Q: The target is a group II intron maturase-specific domain-containing protein from Eubacteriales, possibly just one domain of it: MYDGKDGFDFLGFHHRRSQMETRKGRRYTTTALVPSKKAKKAMREKIKEVFQSRSSLLLEVQEVVRILNPKIVGLRNYYGLKHAKKALNTLDWYVTKRLILWYNMKHQKKRRLGGYRKIVHLLDSAGLKKLAA

The starting design is a 71-residue minibinder: SYEEQLDLLKEQKDDILEPDLEEGEYETSKFFLNLSLNYRVEYFEKRGLEEFAEEVREIKDEMIRIIEANQ

In silico complex, binder last:
Amino acid sequence: MYDGKDGFDFLGFHHRRSQMETRKGRRYTTTALVPSKKAKKAMREKIKEVFQSRSSLLLEVQEVVRILNPKIVGLRNYYGLKHAKKALNTLDWYVTKRLILWYNMKHQKKRRLGGYRKIVHLLDSAGLKKLAA
Amino acid sequence: SYEEQLDLLKEQKDDILEPDLEEGEYETSKFFLNLSLNYRVEYFEKRGLEEFAEEVREIKDEMIRIIEANQ
Repeated sequence: MYDGKDGFDFLGFHHRRSQMETRKGRRYTTTALVPSKKAKKAMREKIKEVFQSRSSLLLEVQEVVRILNPKIVGLRNYYGLKHAKKALNTLDWYVTKRLILWYNMKHQKKRRLGGYRKIVHLLDSAGLKKLAA
Repeated sequence: SYEEQLDLLKEQKDDILEPDLEEGEYETSKFFLNLSLNYRVEYFEKRGLEEFAEEVREIKDEMIRIIEANQ
């Protein structure tokens, strides 16, 4: 239902940009539900909470992932509209940042994790879910 | 598009920077930025896109300067 006349605050009007639009004689607009700056900060803080207690340093990677995954799924479900994908992709990068910070503090040294792709693969192998999947 | 990737990075910059790092987090945060953003620099360099690679380097260097200013 397009209630906002191309607006995205209440209801969406789906608009697909494809060459088939002209032949079918109708257009539809994808409603963009972009998280606000305040909402993005709140998402980051929800992730950061996992690491704020020094007791988190006693956990193994897979235990931290087990705690993170429900938060990731909840955020993905709440913001999982197609147009929030950029924000969710950024939050995936933030999750990786926080895990690297935590890992370094846990081991109290500059432990070599390999290249960035290897780190992402390691986290995937530990079962880390993706917000922008 | 390559422009979209660079635009995304510009959006990510403000979201990834944290003004309130703990004492032990500054060096690892800089390490993380170098690790992840040098990967993106190499992506553009391998494709001969030096202007894009340079923009990524400038953004990375700016982010590191911001972290260092807060140390």

Where do they meet?

A: Two binder helices lie against a mostly helical patch, where the target's W93, Y94, I100, L101 and Y116 are bordered by its positively charged K40, R44, K86, K97 and R98. All structures and binding outcomes here are computed, not measured.

Q: The first trial pairs D to N at position 15 with L to V at position 37. The binder's D15, in helix 1, forms salt bridges with target K40 and R44; its L37, in helix 2, touches target W93. Is binding diminished?

A: Yes, predicted binding is greatly diminished, and no reliable pose emerges. Losing a negative charge or shortening a hydrophobic side chain could each be responsible.

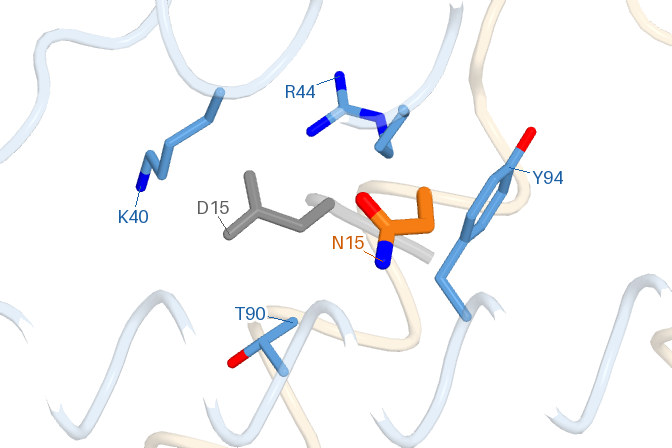
D to N at position 15, overlaid on the earlier pose, with the old side chain gray, the new one orange, and target K40, R44, T90 and Y94 blue. Dashes in these pictures mark polar contacts in a single prediction; only those that persist from model to model count as bonds in the text.

Q: Next come Q to R at position 12 and T to P at position 28. Binder Q12 hydrogen-bonds to target N89 and touches T90 and W93; binder T28 rests against target I100, L101 and N104. Does the pair improve, impair or maintain binding?

A: It is expected to impair it severely. The binder cannot be placed with confidence. Proline may disrupt helix 2 and arginine may be repelled by the target, but this trial cannot separate the two.

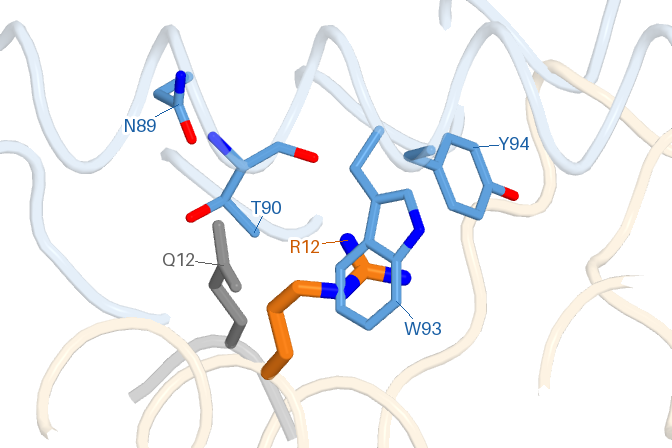
Q to R at position 12, overlaid on the earlier pose beside target N89, T90, W93 and Y94.

Q: In helix 1, L8 leans on target K86. Could you check whether L to K at position 8 makes a stronger partner than the incumbent, our best design so far?

A: No, a far weaker one by prediction, with no dependable pose. Lysine probably replaces a packing contact with repulsion from K86.

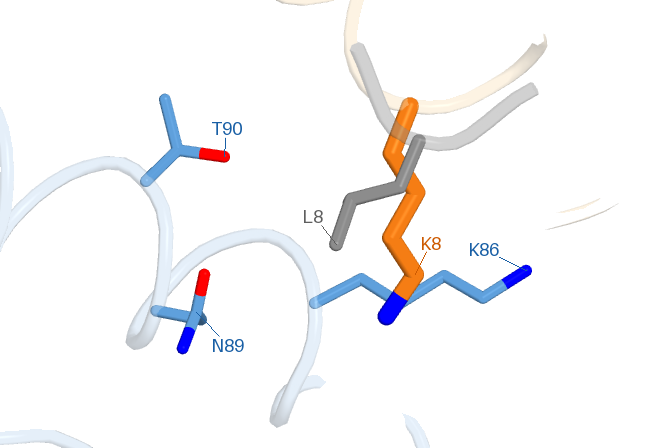
L to K at position 8, overlaid on the earlier pose near target K86, N89 and T90.

Q: Good or bad for binding: Q to R at position 12 alone, replacing the hydrogen-bond partner of target N89?

A: Very bad, as modelled. Again the placement is uncertain, so arginine does harm without the proline. A long, positive side chain seems ill suited here.

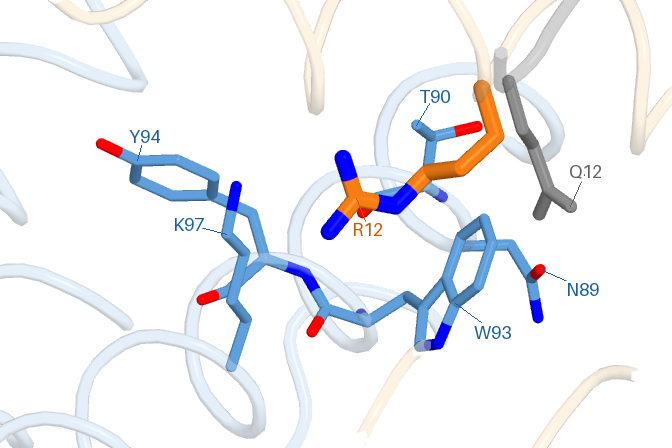
Q to R at position 12, overlaid on the earlier pose near target N89, T90, W93 and K97.

Q: In helix 2, S29 only grazes target K97 and L101. Before I put S to D at position 29 on the order sheet, does it hurt binding?

A: No, it is predicted to help, and this variant becomes the incumbent. D29 forms a salt bridge with target K97, a plausible source of the gain. The binder also shifts: its E18 pairs with target K40, its P19 meets target R44 and Y94, and its L8 leaves target K86.

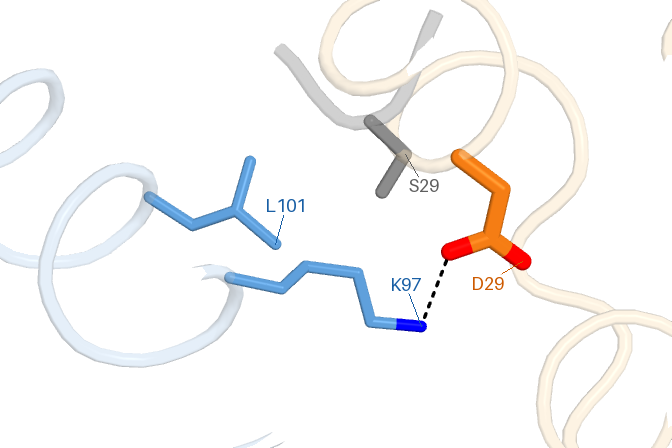
S to D at position 29, with target K97 and L101.

Q: The binder's T28 now rests on target L101. Is binding diminished by T to D at position 28?

A: Yes, sharply diminished in the prediction, with no trustworthy pose. A charge beside leucine may be costly to strip of water, at least in this version of the binder.

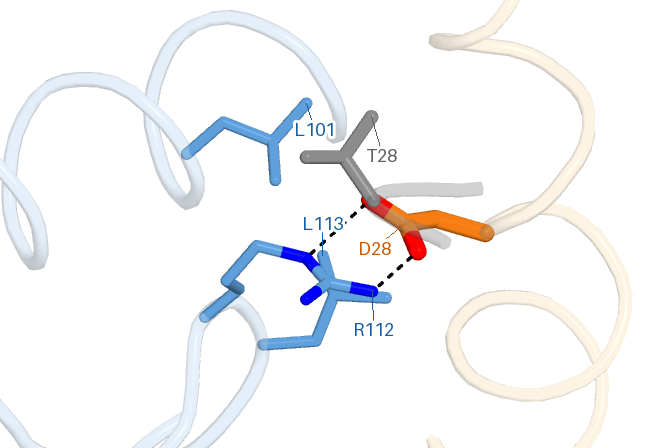
T to D at position 28, with target L101, R112 and L113.

Q: In helix 1, P19 touches target R44 and Y94. Estimate whether P to H at position 19 improves, impairs or maintains binding.

A: It likely impairs it, by the computed result. Histidine keeps the R44 contact but not Y94, and binder Q12 loses its hydrogen bond to target N89. A polar ring may fit here less well than a nonpolar side chain.

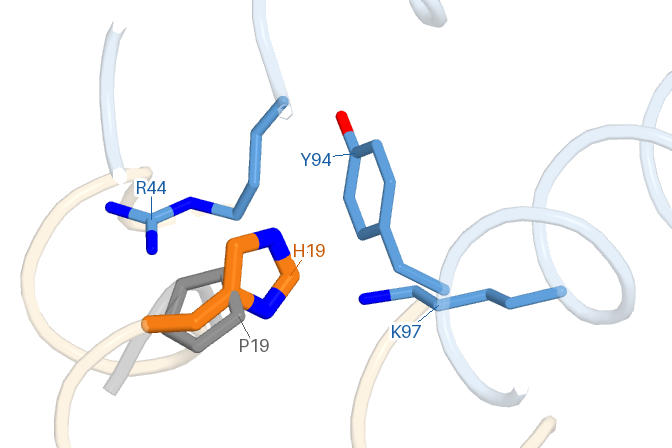
P to H at position 19, with target R44, Y94 and K97.

Q: The incumbent's Q12 still hydrogen-bonds to target N89. With D29 present, does Q to R at position 12 give a stronger partner?

A: No, the modelled partner is much weaker. Arginine lies against target W93 and gives up the hydrogen bond, while binder I16 loses W93. The longer side chain may be displacing its neighbour.

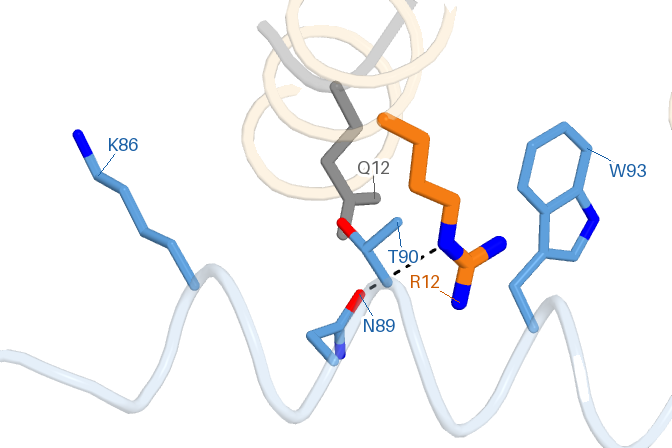
Q to R at position 12, with target K86, N89, T90 and W93.

Q: In helix 2, L35 sits against target Y116. Good or bad for binding: L to K at position 35?

A: Bad, by a wide predicted margin. Lysine still touches Y116, so the contacts alone explain little. Placing a charge near the target's hydrophobic I100 and L113 is a possible cost.

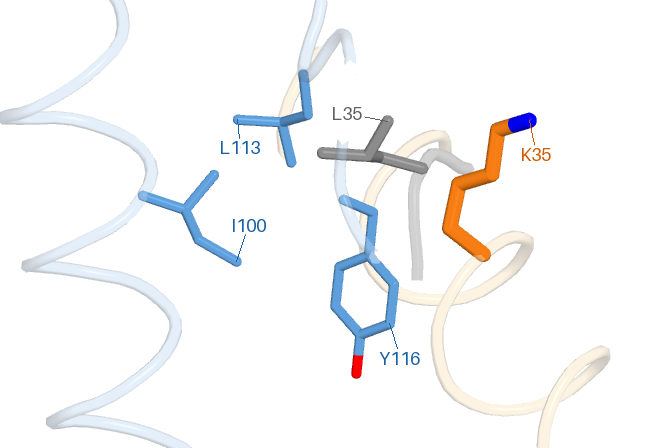
L to K at position 35, with target I100, L113 and Y116.

Q: In helix 1, E23 hydrogen-bonds to target Y94 and pairs with R98, though it also lies near the target's like-charged E45. Before I order E to A at position 23, does it hurt?

A: Yes, predicted binding suffers. Alanine makes no lasting target contact, and binder E22 loses its salt bridge to target R44. The glutamate's attractions apparently outweigh the nearby repulsion.

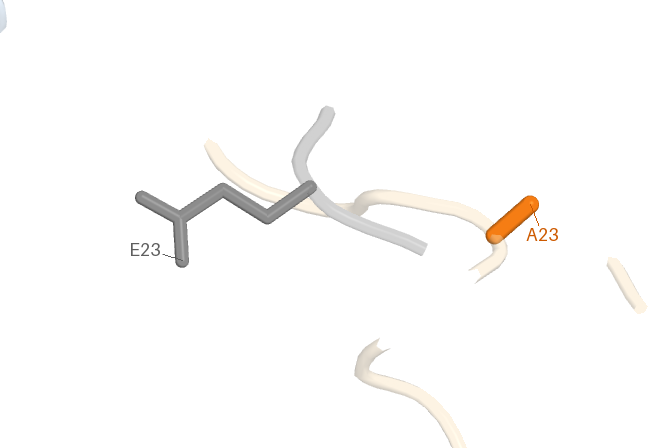
E to A at position 23, with the old binder overlaid on the new pose.

Q: Now take E to K at position 11 with D to R at position 15. Binder E11 just brushes target K86, while binder D15 forms a salt bridge with it and touches target T90. Is binding diminished?

A: Yes, computed binding falls steeply, and no convincing pose remains. Two charge reversals probably repel K86, though neither substitution can be blamed individually.

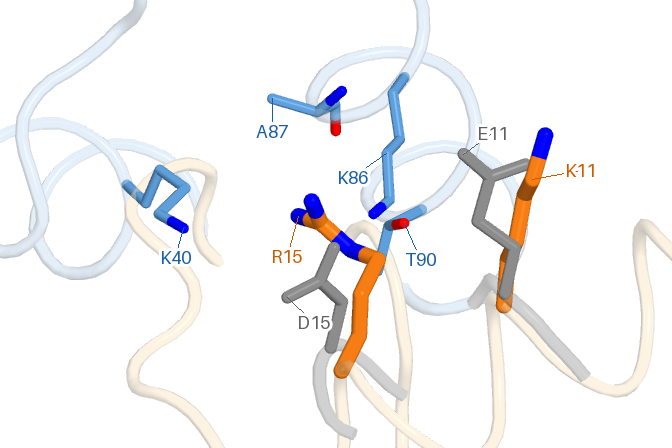
E to K at position 11 and D to R at position 15, overlaid on the earlier pose near target K40, K86 and T90.

Q: In helix 1, I16 contacts target W93. Would you estimate that I to M at position 16 improves, impairs or maintains binding?

A: It is expected to impair it badly. Methionine finds no stable contact, the binder shifts, and its P19 leaves target R44 and Y94. A flexible chain may brace against the tryptophan less well than isoleucine.

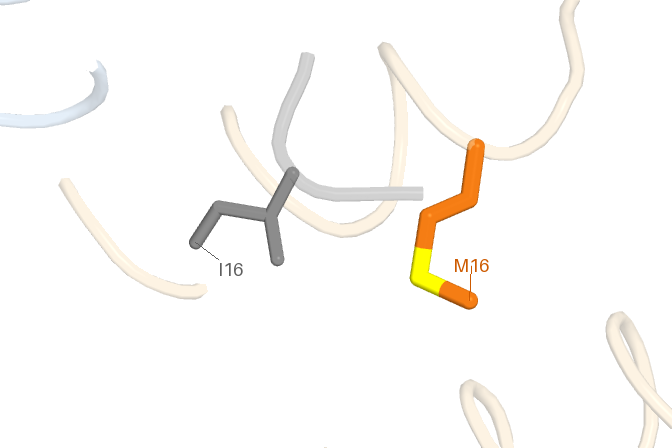
I to M at position 16, with the old binder overlaid on the new pose.

Q: Another trial combines I to Y at position 16 with T to D at position 28. The old residues touch target W93 and L101, respectively. Could you check whether this gives a stronger partner?

A: Yes, a stronger predicted partner, and both substitutions join D29 in the incumbent. Y16 reaches target T90 as well as W93, while D28 keeps the L101 contact. Since D28 alone fares far worse, tyrosine makes the difference, perhaps by seating its broad ring against the tryptophan. Whether D28 contributes anything alongside it is unknown.

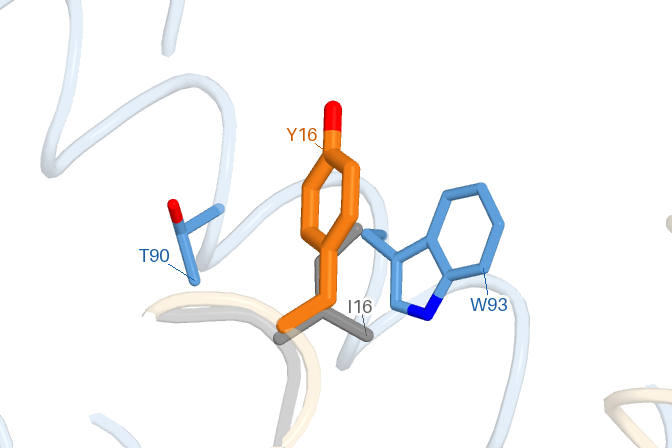
I to Y at position 16, with target T90 and W93.

Q: Binder Q12 now hydrogen-bonds to target T90 and the backbone of K86, and binder Y16 touches target T90 and W93. Good or bad: Q to R at position 12 with Y to L at position 16?

A: Very bad, according to the prediction. The pose moves, with R12 against target T90 and W93 and L16 making no sustained contact. Either substitution could account for the loss.

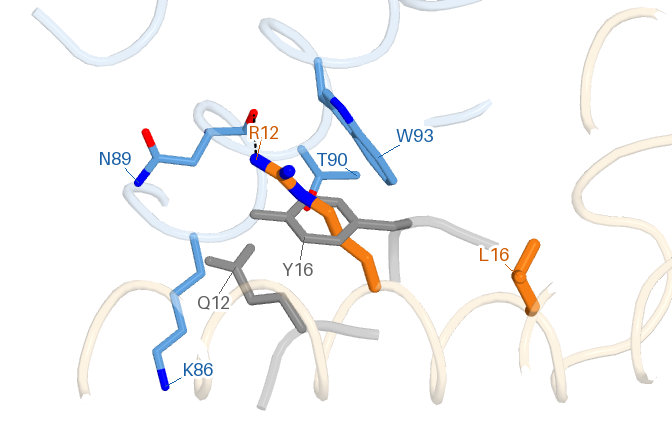
Q to R at position 12 and Y to L at position 16, with target K86, N89, T90 and W93.

Q: Y to L at position 16 alone removes the ring from target T90 and W93. Before it goes on the order sheet, does it hurt?

A: Yes, modelled binding suffers heavily. Leucine fails to hold the target, the binder shifts, and its Q12 loses those hydrogen bonds. Together with methionine, this suggests that shape matters here beyond being hydrophobic.

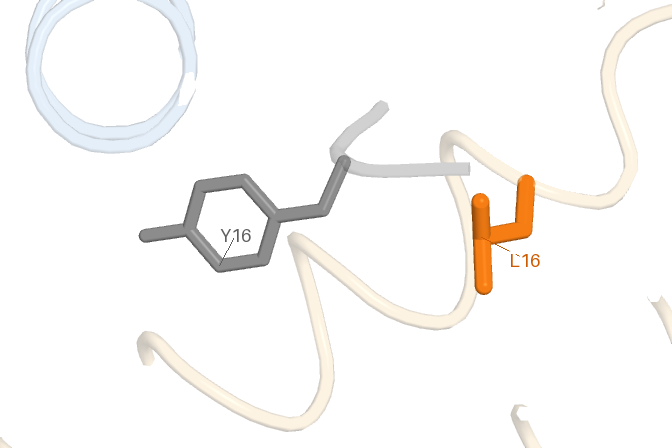
Y to L at position 16, with the old binder overlaid on the new pose.

Q: The incumbent's P19 lies against target R44 and Y94. Is binding diminished by P to I at position 19?

A: No, predicted binding is enhanced, and I19 enters the incumbent. It keeps both contacts, while binder Q12 and L33 gain target W93 and binder Y16 releases target T90. Isoleucine may supply nonpolar packing while suiting the helix better than proline.

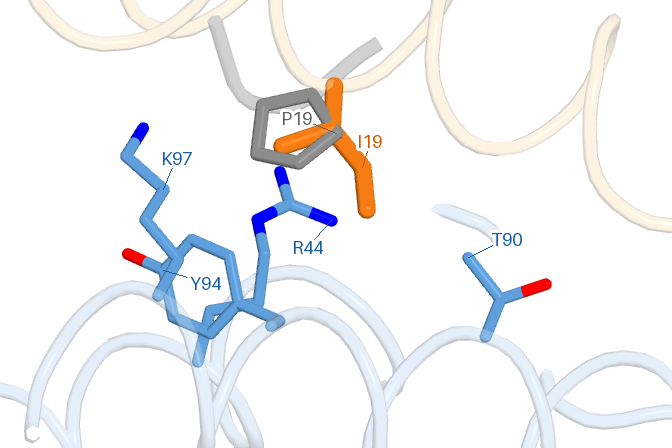
P to I at position 19, with target R44, T90, Y94 and K97.

Q: Binder E23 now pairs with target R44 and R98 and hydrogen-bonds to Y94. Estimate whether E to D at position 23 improves, impairs or maintains binding.

A: It likely maintains it, as computed, so the incumbent keeps E23. The shorter aspartate makes no persistent target contact, which leaves the tie unexplained by contacts. Unlike alanine, it retains a negative charge that may attract the target from a distance.

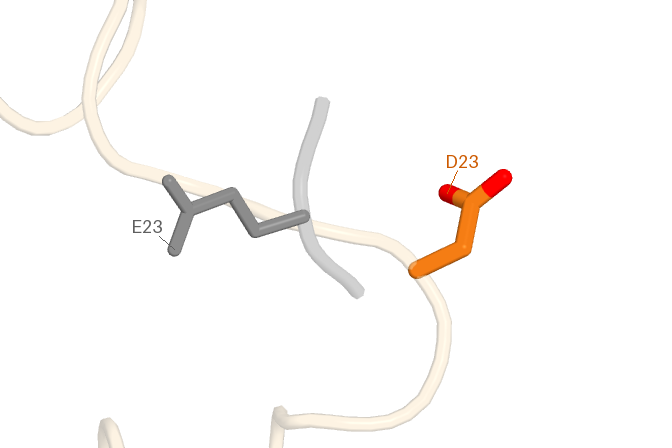
E to D at position 23, with the old binder overlaid on the new pose.

Q: Which design ranks best overall?

A: The one carrying Y16, I19, D28 and D29: SYEEQLDLLKEQKDDYLEIDLEEGEYEDDKFFLNLSLNYRVEYFEKRGLEEFAEEVREIKDEMIRIIEANQ

Its predicted binding is far better than the start's, and its interface is modelled with confidence.

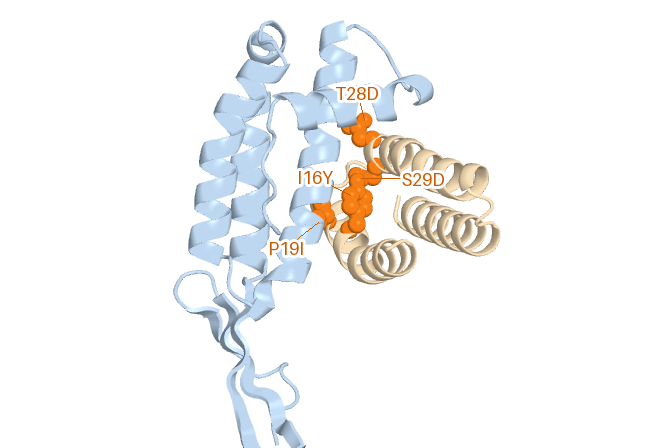
The final complex, with the target pale blue, the binder pale orange, and side chains that differ from the start as orange spheres.

Q: What does this target want from a binder?

A: The predictions favor a hydrophobic centre with an acidic rim. The binder's L9, Y16, F32, L33 and L37 gather around target W93, while its L35 and Y39 cover target Y116, though several of these positions are never varied. Tyrosine is preferred at position 16, isoleucine at 19, leucine at 35 and glutamine at 12.

Around that centre, binder D15 pairs with target K86, binder E23 with target R44 and R98, and binder D29 with target K97. Aspartate serves about as well at position 23.

The predictions disfavor positive charge at positions 8, 12 and 35, or at 11 and 15 together, along with methionine or leucine at 16, histidine at 19 and alanine at 23. They support aspartate at 28 only in the company of tyrosine at 16.